Target, thioredoxin from Pontimonas: MPVTITLIGKPGCHLCDDARAVIAEVADDALDVEFDEVSLDDNPLWSELYGELIPVVLVNGKELAHWRVDKKELSHAVNTALAEAS

Starting minibinder, 77 residues: PSFEEIVRIFEQMSNTELLALFRFLRALLRMAGGRDEFIARLITAIRQILARRLLAQMAFQQSSSSRKRYRRKKKQQ

Folding the sequences together gives this model.
Amino acid sequence: MPVTITLIGKPGCHLCDDARAVIAEVADDALDVEFDEVSLDDNPLWSELYGELIPVVLVNGKELAHWRVDKKELSHAVNTALAEAS
Amino acid sequence: PSFEEIVRIFEQMSNTELLALFRFLRALLRMAGGRDEFIARLITAIRQILARRLLAQMAFQQSSSSRKRYRRKKKQQ
Repeated sequence: MPVTITLIGKPGCHLCDDARAVIAEVADDALDVEFDEVSLDDNPLWSELYGELIPVVLVNGKELAHWRVDKKELSHAVNTALAEAS
Repeated sequence: PSFEEIVRIFEQMSNTELLALFRFLRALLRMAGGRDEFIARLITAIRQILARRLLAQMAFQQSSSSRKRYRRKKKQQ
């Protein structure tokens, strides 16, 4: 089963750009990773749940980080999730 | 009840019920000055349940110009 990284953000968000670059690096090094990006503008539920926390990075729906994401931390979370998916 | 037992109950609740509870717990946490770790954990759990449900709904619909999918295939041998 693929591991999904989700970025919750919005257009024009500089921290989201930084998070996106980290996610791209991690996804390039891994096999069978999906990246879903969603915007607070897409559904008011996203804005109500996470509007003060963007950018938010989830791994398989579990919040890993908000505002900034560390590459080593994201790589670890993705690799752990890949090992658990069998 | 343990945290895990409470989360299992949350997983059985509707989105409407969970959102109402999220709003209530957020208000309680603010009244406690943000210092109740148990309430904060419950709030995070609700966010994650609702996020997983919403992500699953979006994947089922197969479309969205604001949603991007990236999947890297194995290198060719």

In the starting model, binder helices 2 and 3 covered a hydrophobic patch formed by target L45, W46, L49 and Y50. The binder's basic tail ran beside the target strand carrying E34, F35 and D36. All structures and binding effects here were computed, not measured.

## Design 1: L19M/T44V

According to the structural model, L19M/T44V left binding essentially unaffected. In helix 2, M19 kept leucine's contacts with target L45 and E48 and also reached L49. In helix 3, V44 only grazed target E63, as threonine had. The starting design remained the running best.

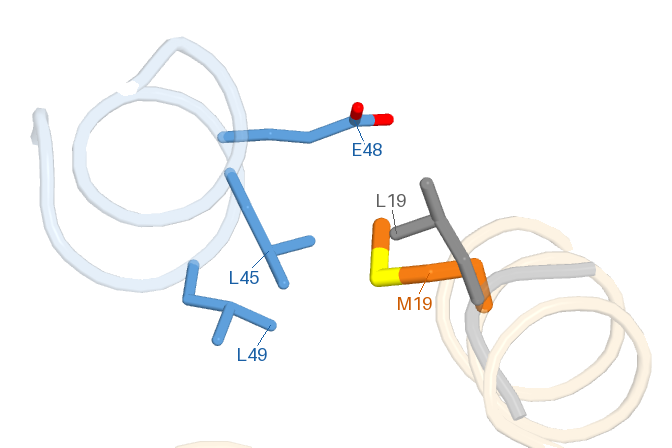
L19M beside target L45, E48 and L49, with the old side chain gray, the new one orange and target residues blue. The close-ups each come from a single predicted structure, whose polar contacts are dashed; some don't hold up in repeat predictions, and the text doesn't count them.

## Design 2: R23N/R47W/R71I

One would expect R23N/R47W/R71I to bind far more weakly than the running best. Binder R23 had formed a salt bridge with target E48, R47 had lain against target L49, Y50 and L53, and R71 had paired with target D32 and E34. The variant could not be placed reliably. Removing so much positive charge opposite an acidic surface may have been responsible.

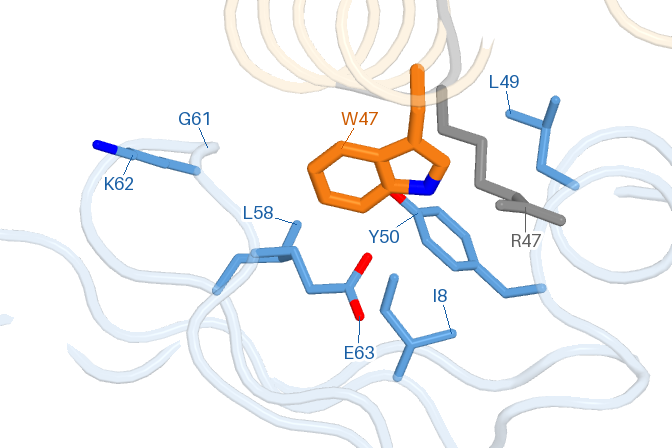
R47W laid onto the earlier pose, near target L49, Y50, K62 and E63.

## Design 3: Q48E

For mutant Q48E, predicted binding was enhanced, making it the running best. This helix 3 residue kept its contact with target K62 and its hydrogen bond to the E63 backbone, and now packed against E63 too. Binder R47 gained a salt bridge to E63. The nearby lysine and that new pairing may have outweighed the repulsion between the glutamates.

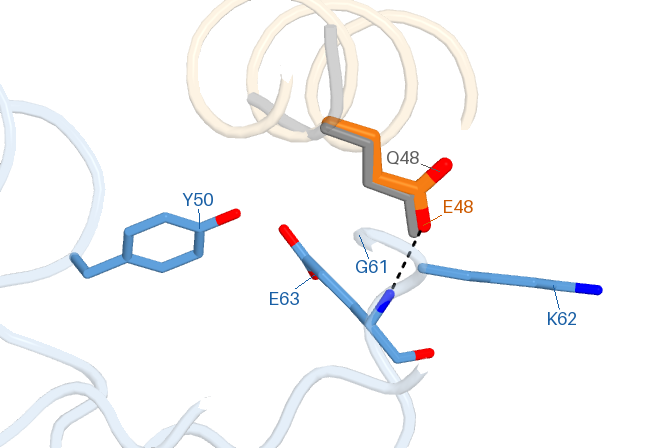
Q48E with target Y50, G61, K62 and E63.

## Design 4: F22L/E48L/R72I

F22L/E48L/R72I seemed to hurt modelled binding severely, and no trustworthy pose emerged. Binder F22 had rested on target E48 and L49, while R72 had no stable partner. Leucine at binder position 48 removed the carboxylate just introduced, a plausible cost, though the substitutions could not be judged separately.

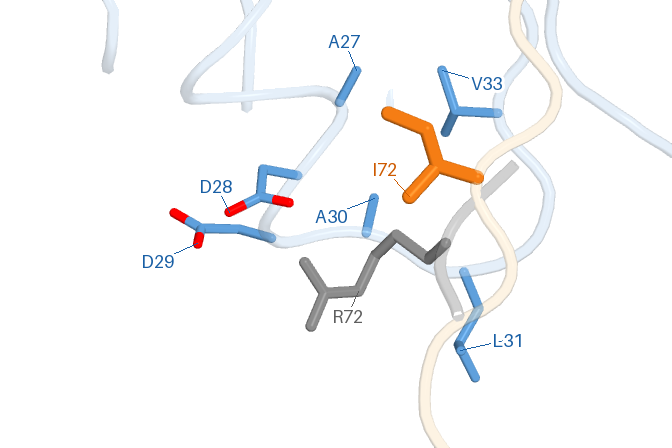
R72I near target A27, D28, L31 and V33.

## Design 5: F22Y/S66G

In the F22Y/S66G variant, the predicted interaction was preserved, and the running best stood. Y22 stayed on target L49 and hydrogen-bonded to its backbone. In the tail, G66 lost serine's hydrogen bond to target D42, so gain and loss may have cancelled.

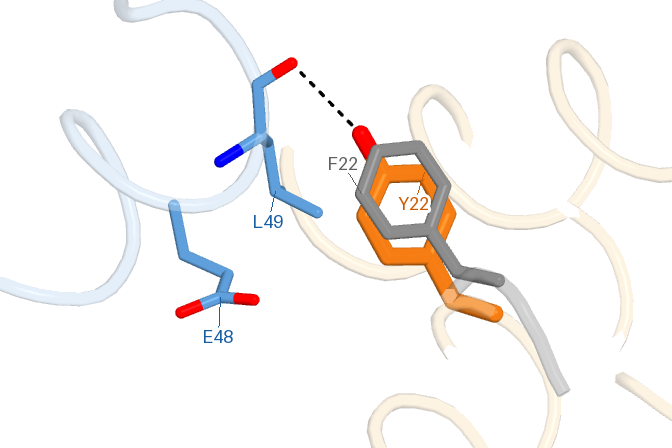
F22Y beside target E48 and L49.

## Design 6: S65P/S66G/K73H

The model said S65P/S66G/K73H left the interface about as strong, so it was not kept. Position 65 had no lasting contact either way, and G66 again lost the bond to target D42. H73, replacing an unengaged lysine, touched target D32 and hydrogen-bonded to the L31 backbone.

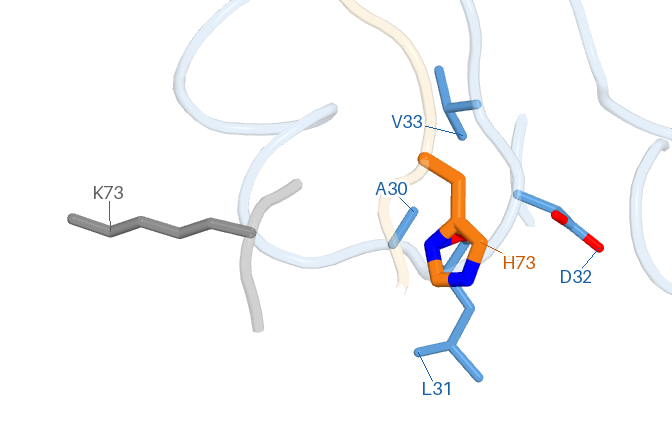
K73H near target L31 and D32, with the old binder laid onto the new pose.

## Design 7: F22Y/K68F/R69W

According to the model, F22Y/K68F/R69W made little difference to binding and was set aside. Y22 again bonded to the target L49 backbone, and F68 found no consistent partner. W69 traded a salt bridge with target E34 for packing on D36, but binder R71 picked up E34, perhaps compensating.

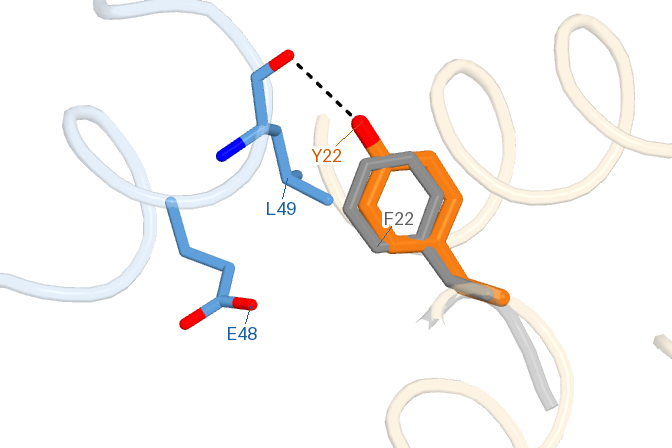
F22Y with target E48 and L49.

## Design 8: L54M/S66G/R67F

L54M/S66G/R67F would be expected to bind more tightly, and it became the running best. In helix 3, M54 covered target L45 and W46 as leucine had. F67 lay against target D36 without arginine's salt bridge. G66 and binder K68 formed backbone hydrogen bonds with target S39 and E37, suggesting that longer strand pairing helped. S66G had brought no net gain in designs 5 and 6, so the credit belonged to the combination.

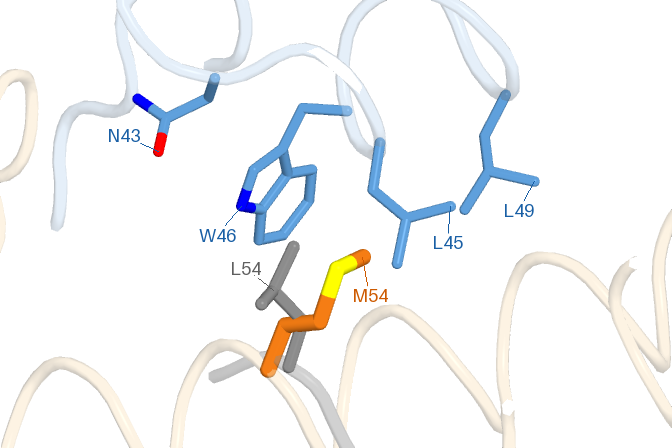
L54M among target N43, L45, W46 and L49.

## Design 9: R23Y/R52H/Y70H

Mutant R23Y/R52H/Y70H had diminished predicted binding. Y23 replaced the salt bridge to target E48 with a hydrogen bond, and H52 lost arginine's hold on target G61. H70 kept the backbone pairing with target F35, which pointed to the lost arginines as the likelier cost.

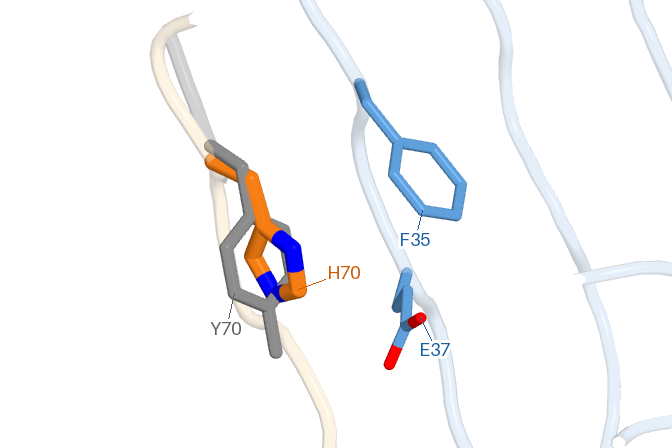
Y70H beside target F35 and E37.

## Design 10: S65R

S65R seemed not to matter for modelled binding and was not adopted. Arginine lost serine's hydrogen bond to target D42 but still packed there and kept the backbone bond to target N43. That serine hydroxyl was apparently dispensable.

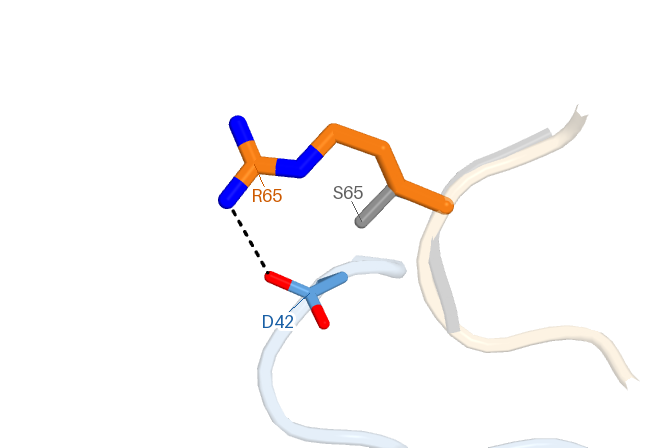
S65R next to target D42.

## Design 11: E48Q/S65Y/R72L

In the E48Q/S65Y/R72L variant, the computed interaction was weakened. Restoring glutamine coincided with loss of the bridge between binder R47 and target E63, mirroring design 3. Y65 lost the hydrogen bond to target D42. L72 packed on target A27 and F35 but gave up the salt bridge arginine now made with D28. Either charge change could have contributed.

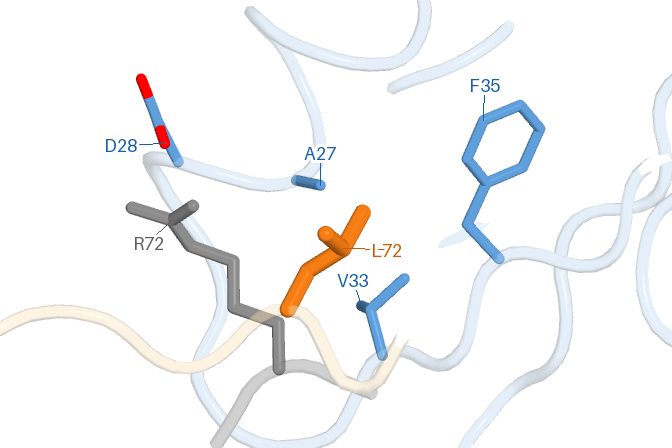
R72L among target A27, D28, V33 and F35.

## Design 12: L19Y/F67I

The model said L19Y/F67I greatly weakened the interface. Y19 kept target L45 and added a hydrogen bond to target E48, while I67 touched target V38 as well as D36. Binder S65 lost its bond to target D42, but design 10 had tolerated that, so the contacts did not explain the drop.

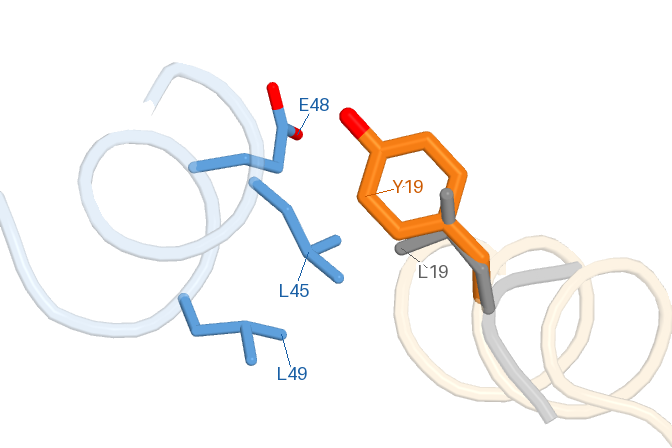
L19Y beside target L45, E48 and L49.

## Design 13: T44I/M54Y

According to the structural model, T44I/M54Y decreased binding. I44 sat more firmly on target E63. Y54 left target L45 for V38 and N43, and binder L55 and M58 both lost contact with target W46. The rigid ring may have crowded a spot that leucine and methionine fitted.

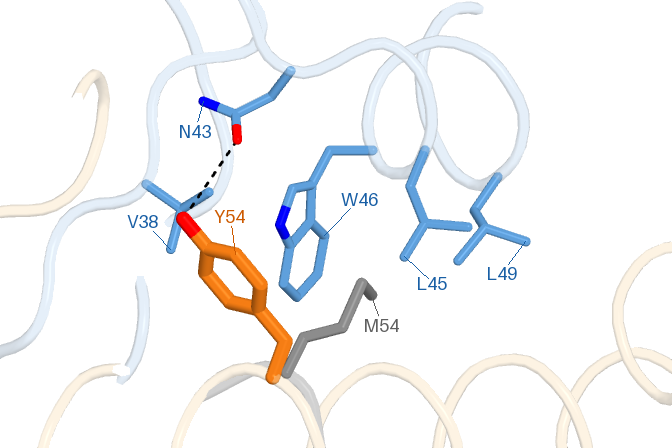
M54Y among target V38, N43, L45 and W46.

## Design 14: S65P/K73H

One would expect S65P/K73H to bind more tightly, and it took over as the running best. P65 stayed against target D42 and N43, possibly stiffening the loop before the strand. H73 packed on target D28, where lysine had only brushed L31 and D32, and binder Y70 gained a hydrogen bond to target E37. Both substitutions had appeared in design 6 without benefit, so they may have depended on the strand pairing gained in design 8.

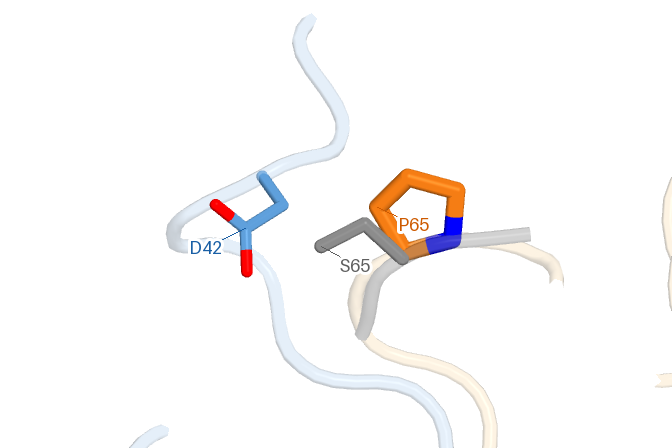
S65P next to target D42.

## Design 15: K75Q

Mutant K75Q preserved predicted binding and was not carried forward. Neither residue made a steady contact this far along the tail.

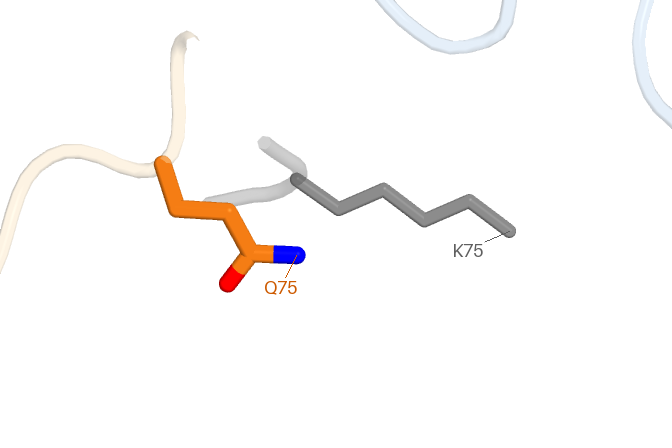
K75Q with the old binder laid onto the new pose and no target residue close enough to draw.

## Design 16: L55Y

L55Y seemed to hurt modelled binding badly. In helix 3, leucine had nestled against target T6 and W46. Tyrosine left both for target T4 and D36, hydrogen-bonding to the latter. The ring was probably too large for leucine's place, and a polar bond did not replace the hydrophobic fit.

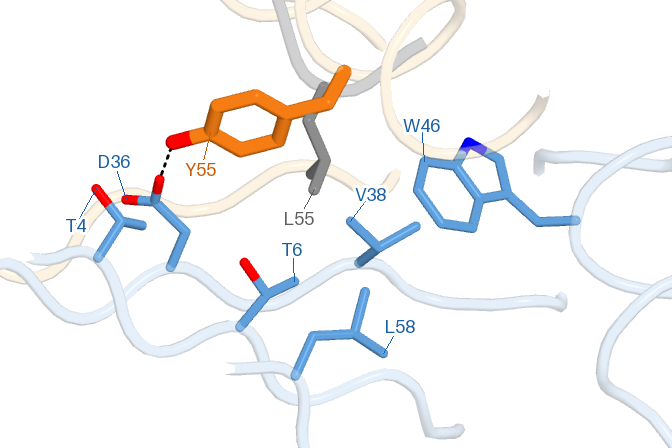
L55Y among target T4, T6, D36 and W46.

## Design 17: L50E/K68V/Y70K

In the L50E/K68V/Y70K variant, the predicted interaction was much weakened. Binder E50 put a charge against hydrophobic target L49. V68 and K70 kept their backbone pairing, but K70 lost tyrosine's packing on target F35 and its hydrogen bond to E37. Either the misplaced charge or the missing ring could have been costly.

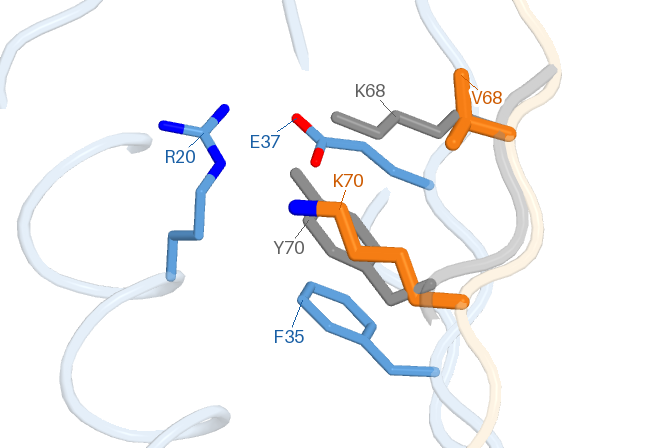
Y70K and K68V near target R20, F35 and E37.

## The final design and the target's preferences

The overall best was design 14, carrying Q48E/L54M/S65P/S66G/R67F/K73H. It had a confidently modelled interface and was predicted to bind far better than the start.

Final sequence: PSFEEIVRIFEQMSNTELLALFRFLRALLRMAGGRDEFIARLITAIREILARRMLAQMAFQQSSPGFKRYRRHKKQQ

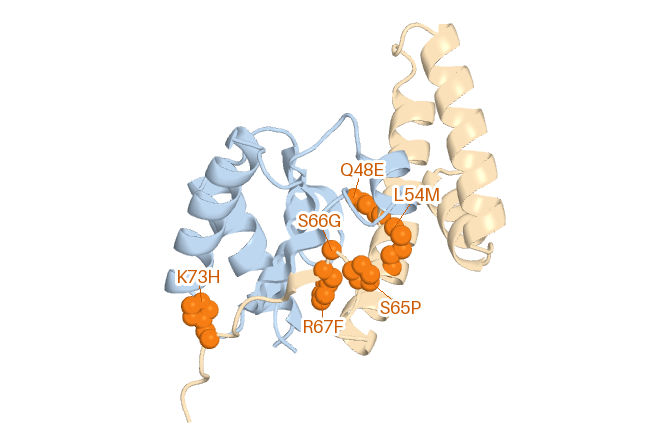
The final complex, with the target pale blue, the binder pale orange and side chains changed from the start as orange spheres.

The predictions favored hydrophobic binder residues over target L45, W46 and L49: leucine at 19, 50 and 55, an aromatic at 22, and methionine at 54 and 58. Around that core, they favored glutamate at binder 48 beside target K62, and designs retaining arginines at 23, 47 and 52, which held target E48, E63 and G61. In the tail, they favored P65, G66 and F67 leading into backbone pairing along target F35 to S39, followed by Y70 and H73.

The clearest thing to avoid was tyrosine at binder 55. Tyrosine at 19 or 54, a charge at 50 and removal of several interface arginines also accompanied weaker predicted binding, though only in combination with other changes. New side-chain hydrogen bonds often failed to help, especially where they displaced packing on target W46.